Fitting a minibinder to a Desulfovibrionaceae toxin

A protein surface that mixes aromatic and aliphatic side chains with lysines and arginines sets two tasks for a binder: covering nonpolar groups, and giving charged groups either a partner or access to water. The site considered here, on a toxin from Desulfovibrionaceae, was such a surface, and the starting binder was a helical protein of 94 residues.

Target sequence, which may be a single domain of the toxin: MAKVRITAAAKAHLLDIWAYTEAAWGASQADVYLKDIGAAFDRLAHTPHLGKARPEIHNDYRSLPVKIHVIFYTVTNSATNSVTFVNIIGVLHAKMDVAGRI

Starting binder: GRARRRLARLRRELARLMAEMMRFADDVEDEGYRRWEERAERSGRPPEDVALDQDELLERPEVQRMFDEFERLSREEARLKREVRREVAREEAQ

Co-folded model of the target and the binder:
Amino acid sequence: MAKVRITAAAKAHLLDIWAYTEAAWGASQADVYLKDIGAAFDRLAHTPHLGKARPEIHNDYRSLPVKIHVIFYTVTNSATNSVTFVNIIGVLHAKMDVAGRI
Amino acid sequence: GRARRRLARLRRELARLMAEMMRFADDVEDEGYRRWEERAERSGRPPEDVALDQDELLERPEVQRMFDEFERLSREEARLKREVRREVAREEAQ
């Protein structure tokens, strides 16, 4: 099971998602949506290559859709102790231009 | 003011569209994982080696049209938010 690490940029994206969702649906539904994203992170921890490779964006990047957003991440391995990391680079709306955002 | 009323109306429209998109997104997600399970079983490969691919489902014209409209309205919201900030600043300076 891989360890999930979340970058500062991805944390900011999650805060923006919560704020937008809260304004649209209220705090309870915003919390549910963020839990859905968290569950997708857990799926990546169990299956790091579940997301599609995105070499057109960056050689190391993979993406996994969740509802109307897309998780962008990388997978790195420590050969020394056999630890796999899933590094969450960003969580963007499906139609956002990803170049310059991640 | 007028900008505040326009922004409130636009936000209600965005919420309604987001709800529609979320219902559709749930269906696309379920089908995507169903297809992923079938590919893994058919291939004989471990599930951890098979990627989820929803591109065909997400590229449908009706899905793209909804996402395009959401993006368009979101840009208008950002513009109106700046206009409201300017309105408030002017009122406070008086």
């Amino acid at each position: 099971m891989a360890k999930v690490r979340i970058t500062a940029a991805a944390k900011a994206h999650l805060l923006d998602i919560w704020a937008y969702t809260e304004a649209a649906w209220g705090a309870s539904q915003a919390d549910v949506y963020l839990k859905d994203i968290g569950a997708a992170f857990d799926r990546l921890a169990h299956t790091p290559h579940l997301g599609k490779a995105r070499p057109e964006i960056h050689n190391d990047y993979r993406s996994l859709p969740v509802k109307i957003h897309v998780i962008f991440y990388t997978v790195t391995n420590s050969a020394t102790n056999s630890v796999t990391f899933v590094n969450i680079i960003g969580v963007l709306h499906a139609k956002m231009d990803v170049a310059g955002r991640i | 003011g007028r900008a505040r009323r326009r922004l409130a109306r636009l936000r209600r429209e965005l919420a309604r569209l987001m709800a529609e998109m979320m219902r559709f997104a749930d269906d696309v997600e379920d089908e995507g994982y169903r297809r992923w399970e079938e590919r893994a079983e058919r291939s004989g490969r471990p599930p951890e080696d098979v990627a989820l691919d929803q591109d065909e489902l997400l590229e449908r014209p009706e899905v793209q049209r909804m996402f395009d409209e959401f993006e368009r309205l979101s840009r208008e919201e950002a513009r109106l938010k700046r206009e409201v900030r300017r309105e408030v600043a002017r009122e406070e300076a008086q």

All structures and outcomes below were predicted by computation, and none was checked by experiment. Each design was made by substitution in the best binder so far, the incumbent, and was compared with it.

The first design carried p.Ser74Ala in the binder's third helix, where the serine had no consistent contact with the target. Predicted affinity was essentially unchanged. The alanine lay against target Tyr20, while binder Phe70 lost contact with target His93, so a gain may have offset a loss. The starting binder remained the incumbent.

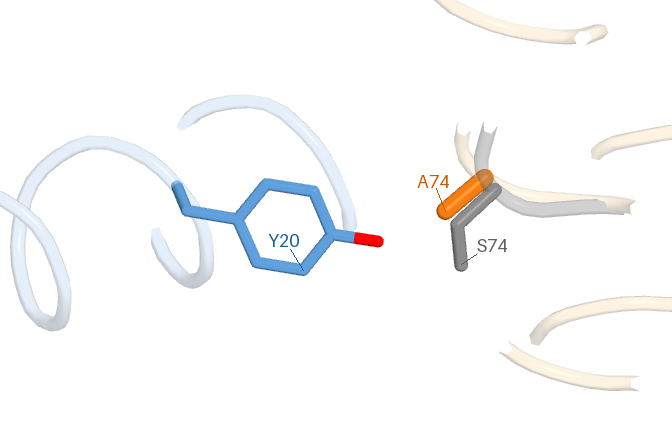
The p.Ser74Ala substitution beside target Tyr20, with the old binder laid onto the new pose, the old side chain in gray, the new in orange and the target residue in blue. In every panel, a dashed line is a polar contact in that particular model; the text counts only contacts that most of the models share.

The next design combined p.Ala51Trp and p.Asp55Gln. Binder Ala51, in a loop, grazed target residues His49 to Lys52 and Arg62, and Asp55, in the second helix, formed a salt bridge with target Lys52. Predicted affinity fell, and the pair was discarded. The complex could not be modelled with confidence. Crowding by the indole ring or loss of the negative charge could have been responsible.

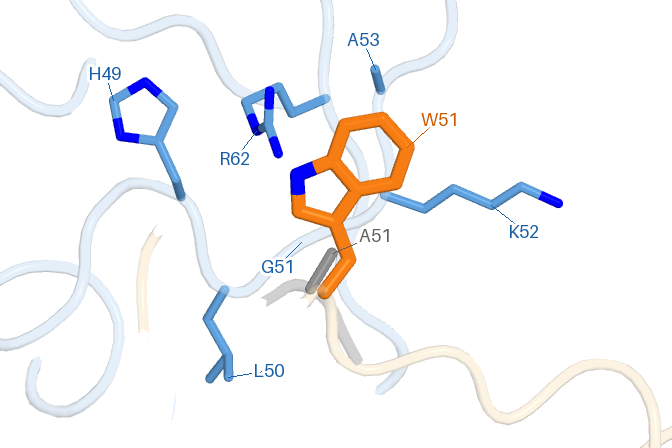
The p.Ala51Trp substitution with target His49 to Ala53 and Arg62.

In the first helix, p.Met18Phe replaced a methionine that rested on target Tyr20 and Trp25. Predicted affinity held level, and methionine stayed. The phenylalanine packed against Trp25 but not Tyr20, suggesting that in this pose a ring offered no more than the flexible chain had.

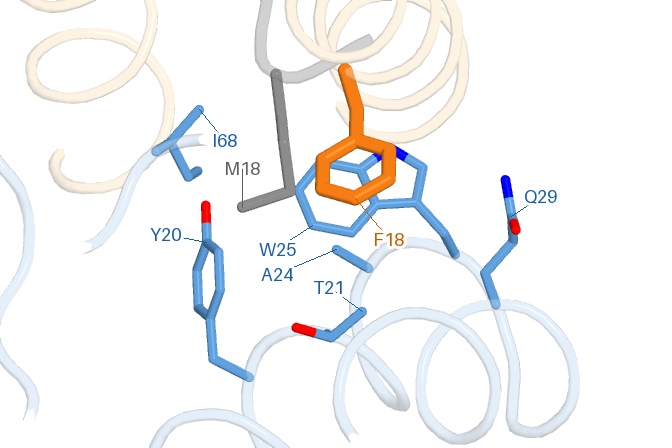
The p.Met18Phe substitution among target residues including Tyr20, Trp25 and Gln29.

The substitution p.Asp68Trp removed a third-helix carboxylate that paired with target Lys95. There was no clear change in predicted affinity, and the incumbent stood. Since the tryptophan found no lasting partner, this salt bridge appeared dispensable, as exposed ion pairs often are.

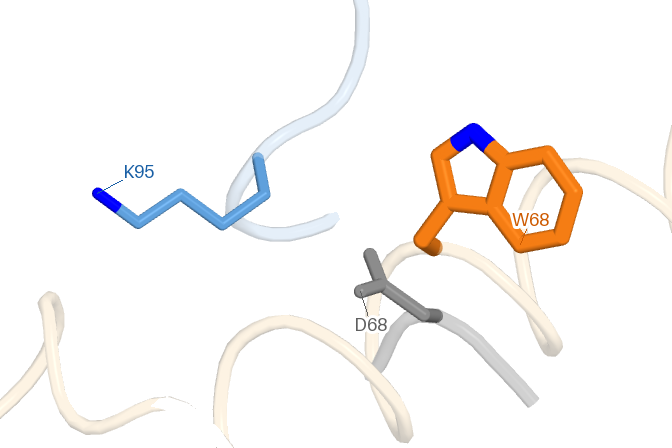
The p.Asp68Trp substitution and target Lys95.

With p.Val50Ile, a loop residue that only brushed target His49 and Leu50 was lengthened by one carbon. Predicted affinity stayed about the same, so valine was kept. Isoleucine made the same marginal contacts, probably because the position lay too far out for the added carbon to matter.

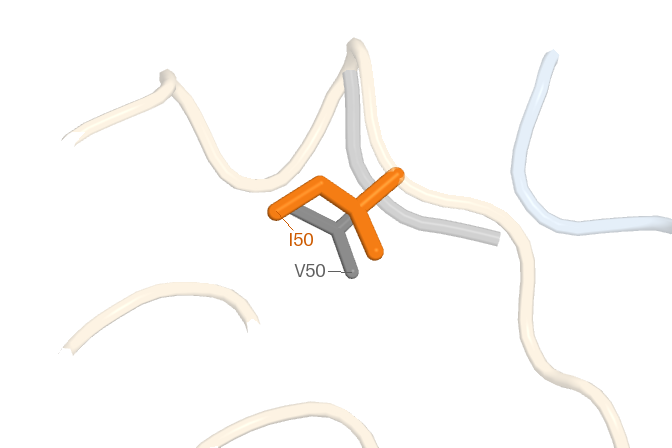
The p.Val50Ile substitution, with no target residue near enough to draw.

In the second helix, p.Gln54Met replaced a glutamine that lay against target Pro65. Predicted affinity rose sharply, and this design became the incumbent. Methionine met the same proline, and binder Glu29 gained packing against target Lys67. A proline ring presents mostly hydrocarbon, so the likely benefit came from covering it with a nonpolar side chain of similar size, without the cost of stripping water from an amide.

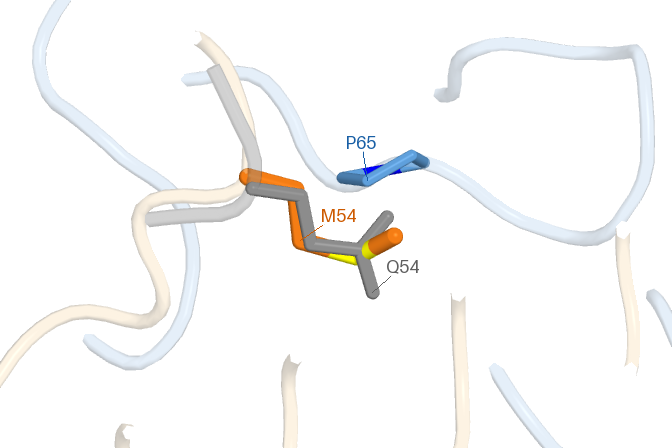
The p.Gln54Met substitution beside target Pro65.

Two aromatic residues were changed together in p.Tyr33Phe and p.Phe67Pro. The binder's Tyr33, in the first helix, contacted target Arg43 and Leu50, while Phe67, in the third, contacted target Ile68, Ala94 and Lys95. The result was a fall in predicted affinity, and neither was retained. Of those partners, Phe33 kept only Arg43 and Pro67 only Lys95, although binder Asp55 gained packing against target Lys52. Lost nonpolar contact and proline's tendency to disrupt a helix were plausible causes, but the effects of the two substitutions could not be separated.

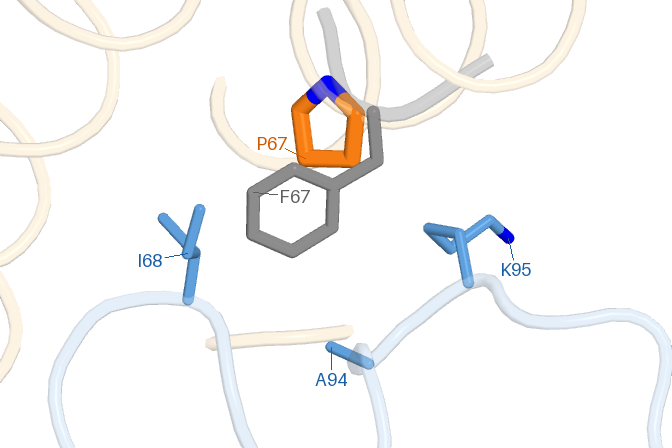
The p.Phe67Pro substitution with target Ile68, Ala94 and Lys95.

The pair p.Asp53Lys and p.Glu71Lys reversed two charges. Binder Asp53, in the loop, packed against target Lys52 and formed a salt bridge with it, and Glu71, in the third helix, lay at the fringe of target Lys95. Predicted affinity fell steeply, and the design was set aside. Neither new lysine held a contact, and salt bridges from binder Asp55 to target Arg54 and from binder Asp68 to target Lys95 also disappeared. Repulsion from the target's basic side chains was a likely cause, through either or both of the new charges.

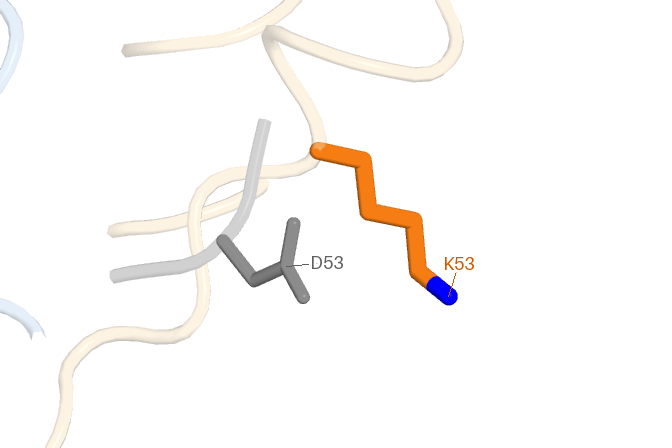
The p.Asp53Lys substitution, with the old binder laid onto the new pose and no target residue near enough to draw.

Next, p.Asp55Met was made alone, at an aspartate that in the incumbent bridged to target Lys52 and Arg54. A large fall in predicted affinity followed, and aspartate was retained. No reliable pose emerged. Methionine could not balance the neighbouring positive charges, and the earlier design containing neutral glutamine here had also lost ground, so the negative charge itself was probably important.

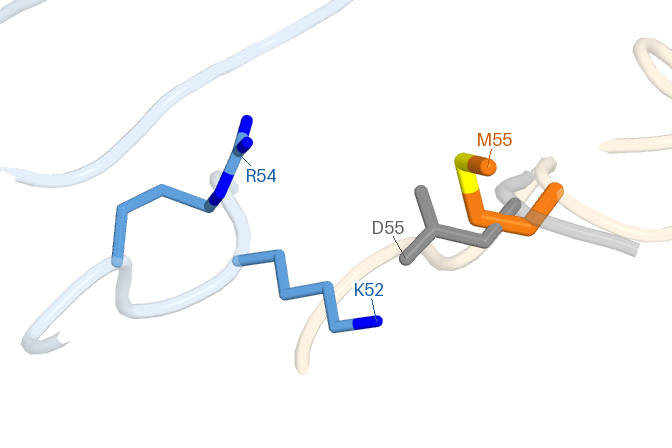
The p.Asp55Met substitution with target Lys52 and Arg54.

The substitution p.Ala25Leu enlarged a first-helix residue that touched target Lys67. Predicted affinity rose, and Leu25 joined Met54 in the incumbent. Leucine also lay against Lys67, while binder Glu29 exchanged its packing against that lysine for a salt bridge and binder Met18 lost contact with target Tyr20. A lysine has a long hydrocarbon stem beneath its charge, and leucine may have covered the stem more fully while glutamate paired with the tip.

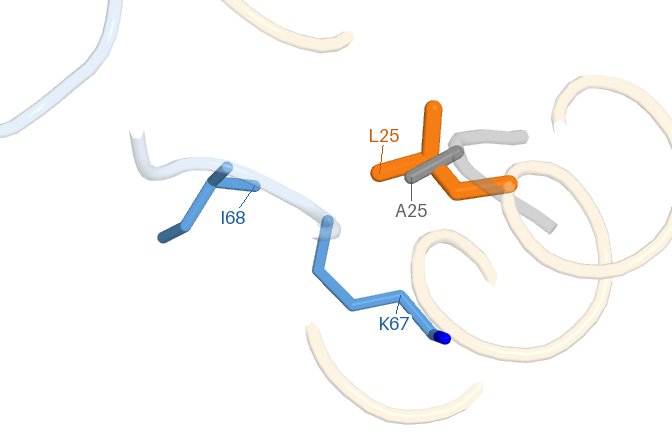
The p.Ala25Leu substitution with target Lys67 and Ile68.

Another design joined p.Leu14Met, in the first helix, with p.Glu71Val. The old residues made only glancing contact with target Tyr20 and Lys95, respectively. Predicted affinity scarcely moved, and the pair was not adopted. Met14 remained marginal, whereas Val71 packed against target Lys95 and Met96, and binder Glu29 regained packing against target Lys67. The contacts did not explain the absence of a gain.

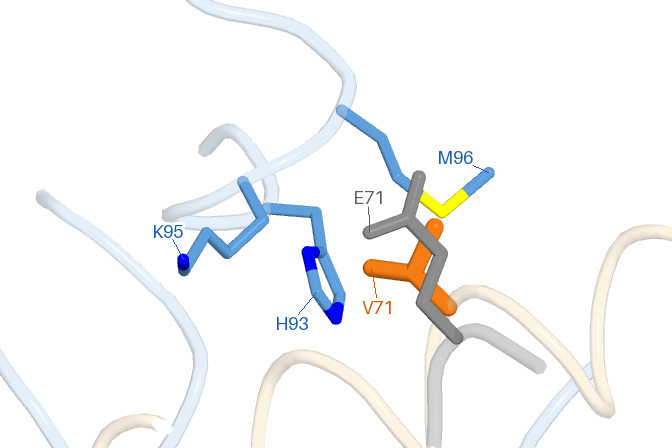
The p.Glu71Val substitution with target His93, Lys95 and Met96.

The substitution p.Asp53Glu lengthened the loop carboxylate that paired with target Lys52. It left predicted affinity about where it had been, and aspartate stayed. Glutamate made no persistent contact, so this particular salt bridge seemed to contribute little. By inference, the steep fall with two lysines had involved more than breaking it.

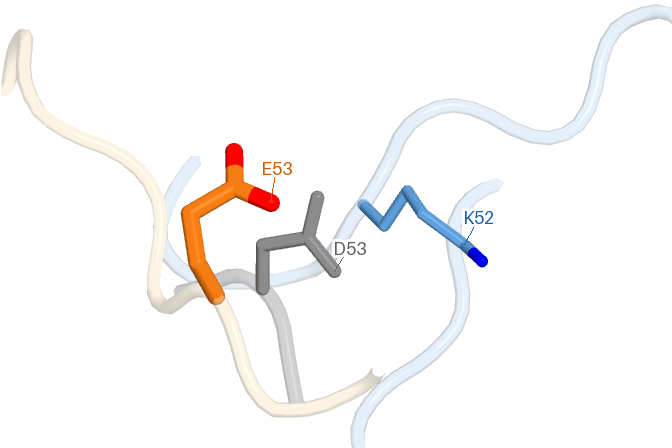
The p.Asp53Glu substitution and target Lys52.

Then p.Met18Phe was combined with p.Glu77Gln. Binder Met18 by now rested only on target Trp25, and Glu77, in the third helix, had no regular partner. Predicted affinity rose, and both substitutions entered the incumbent. Phe18 sat among target Thr21, Trp25, Gln29 and Tyr33, while Gln77 just reached target Ala24. Binder Leu17 and Glu29 gained packing against target Trp25 and Lys67, respectively. Against this, binder Asp26 came near the like charge of target Asp36, binder Asp53 lost its salt bridge to target Lys52, and binder Ser74 lost a hydrogen bond to target Tyr20.

Fuller aromatic packing was an attractive explanation, but p.Met18Phe alone had made no difference in the starting binder. The gain could therefore have depended on Gln77, on the substitutions adopted in between, or on their combination with the ring.

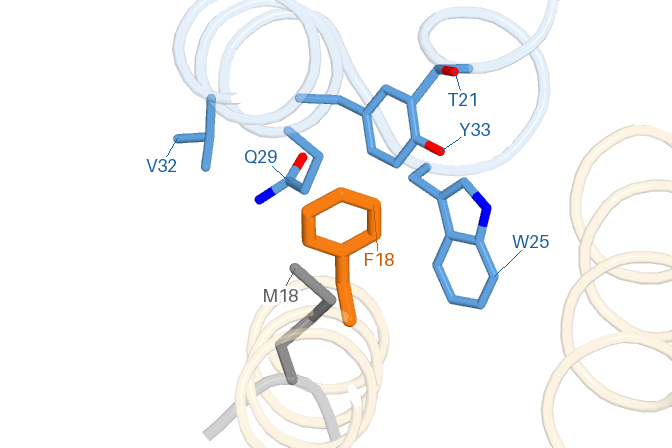
The p.Met18Phe substitution with target Thr21, Trp25, Gln29, Val32 and Tyr33, with the old binder laid onto the new pose.

Farther along the third helix, p.Lys81Arg altered a lysine that donated hydrogen bonds to the backbone of target Glu22 and Ala23. Predicted affinity neither rose nor fell appreciably, and lysine was kept. Arginine made the same bonds, and binder Ala78 gained contact with target Ala24. The two donors appeared interchangeable.

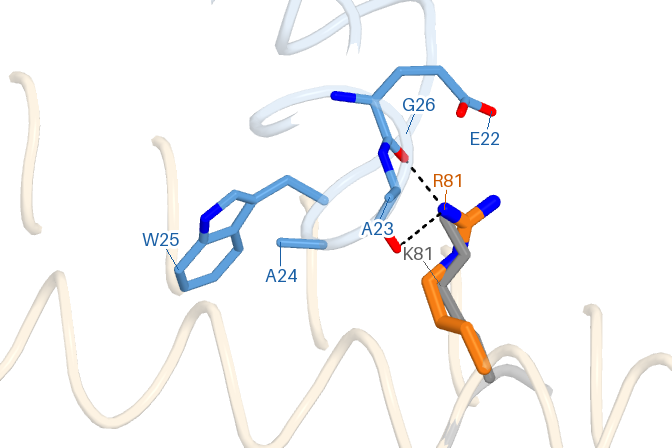
The p.Lys81Arg substitution beside target Glu22 to Gly26.

With p.Ala15Ser, a hydroxyl was added to a first-helix residue that lightly touched target Gln29. The design matched the incumbent in predicted affinity and did not replace it. Serine formed a hydrogen bond with Gln29, which perhaps only took the place of bonds to water.

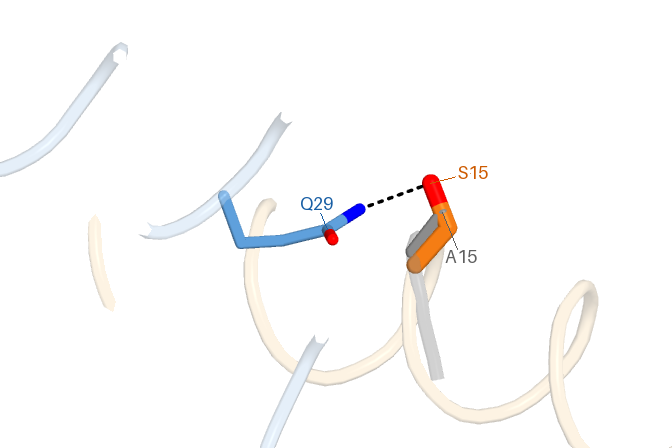
The p.Ala15Ser substitution and target Gln29.

The substitution p.Phe70Trp enlarged a third-helix ring lying against target Trp25 and Ile68. Predicted affinity was little altered, and phenylalanine remained. The new ring kept Ile68 but exchanged Trp25 for target Tyr33, while binder Phe18 shifted from target Thr21 to Val32. The extra bulk seemed to rearrange the packing without improving it.

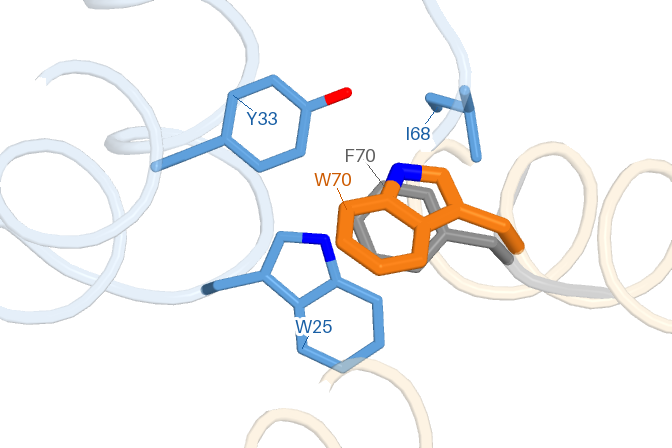
The p.Phe70Trp substitution with target Trp25, Tyr33 and Ile68.

In the loop, p.Ala51Leu replaced the alanine that skirted target His49 to Lys52 and Arg62. Predicted affinity was steady, and the incumbent was retained. Leucine packed against target Lys52, and binder Glu71 gained contact with target Ile68. The position evidently had room for a larger residue, although this did not establish whether tryptophan would fit.

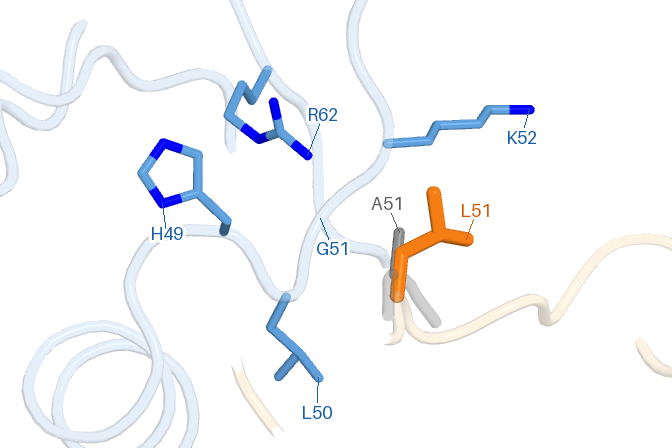
The p.Ala51Leu substitution with target His49 to Lys52 and Arg62.

The substitution p.Lys81Leu removed the amino group that bonded to the backbone of target Glu22 and Ala23. No real shift in predicted affinity resulted, and lysine stayed. Leucine only skimmed target Ala23, Ala24 and Trp25, while binder Arg85 formed a salt bridge with target Glu22. Either the original hydrogen bonds were worth little or the new ion pair compensated for them.

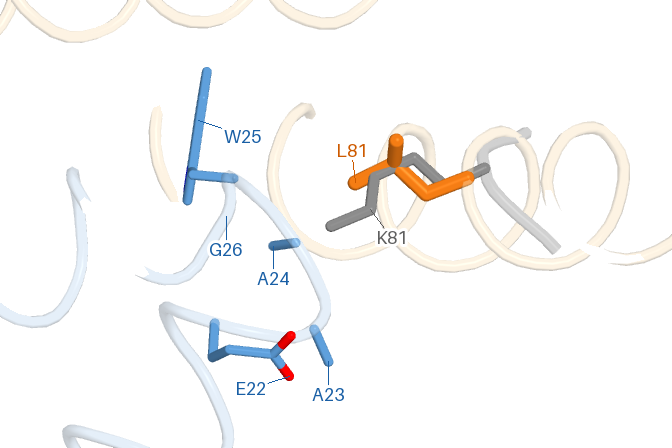
The p.Lys81Leu substitution beside target Glu22 to Gly26.

The best design overall carried p.Met18Phe, p.Ala25Leu, p.Gln54Met and p.Glu77Gln. Its predicted affinity was far above that of the starting binder, and its interface was modelled with confidence.

Final binder: GRARRRLARLRRELARLFAEMMRFLDDVEDEGYRRWEERAERSGRPPEDVALDMDELLERPEVQRMFDEFERLSREQARLKREVRREVAREEAQ

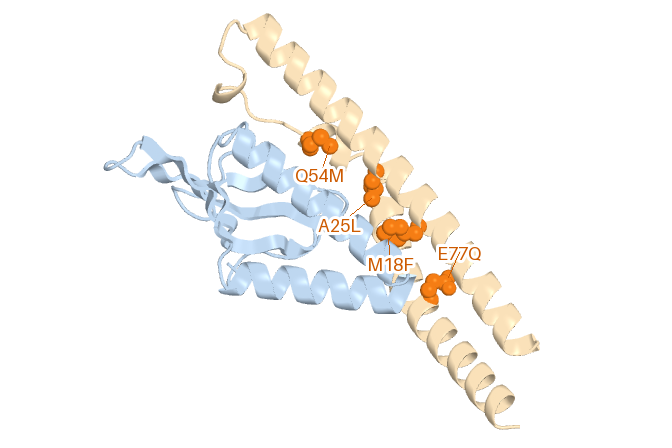
The whole final complex, with the target in pale blue, the binder in pale orange and the side chains that differ from the start as orange spheres.

The predictions favored a binder that brought nonpolar side chains to the target's hydrocarbon surfaces and carboxylates to its basic residues. The clearest preferences were methionine at binder position 54 against target Pro65, leucine at 25 along target Lys67, and aspartate at 55 beside target Lys52. Binder positions 18 and 70 suited large hydrophobic residues around target Trp25, with Phe18 favored only in a design that also gained Gln77. Binder Tyr33 and Phe67, against target Leu50 and Ile68, were best preserved, though they were tested only together. Binder Glu29 at target Lys67, and binder Trp36 and Leu52 at target Leu50, also formed part of the modelled interface but were never varied.

Added contacts at the margins brought no predicted gain, and the polar contacts of binder positions 53, 68 and 81 could each be given up with little effect. The predictions argued against neutralizing binder Asp55 and, on the evidence of paired substitutions, against placing positive charges near the target's lysines or a proline within the binder's third helix.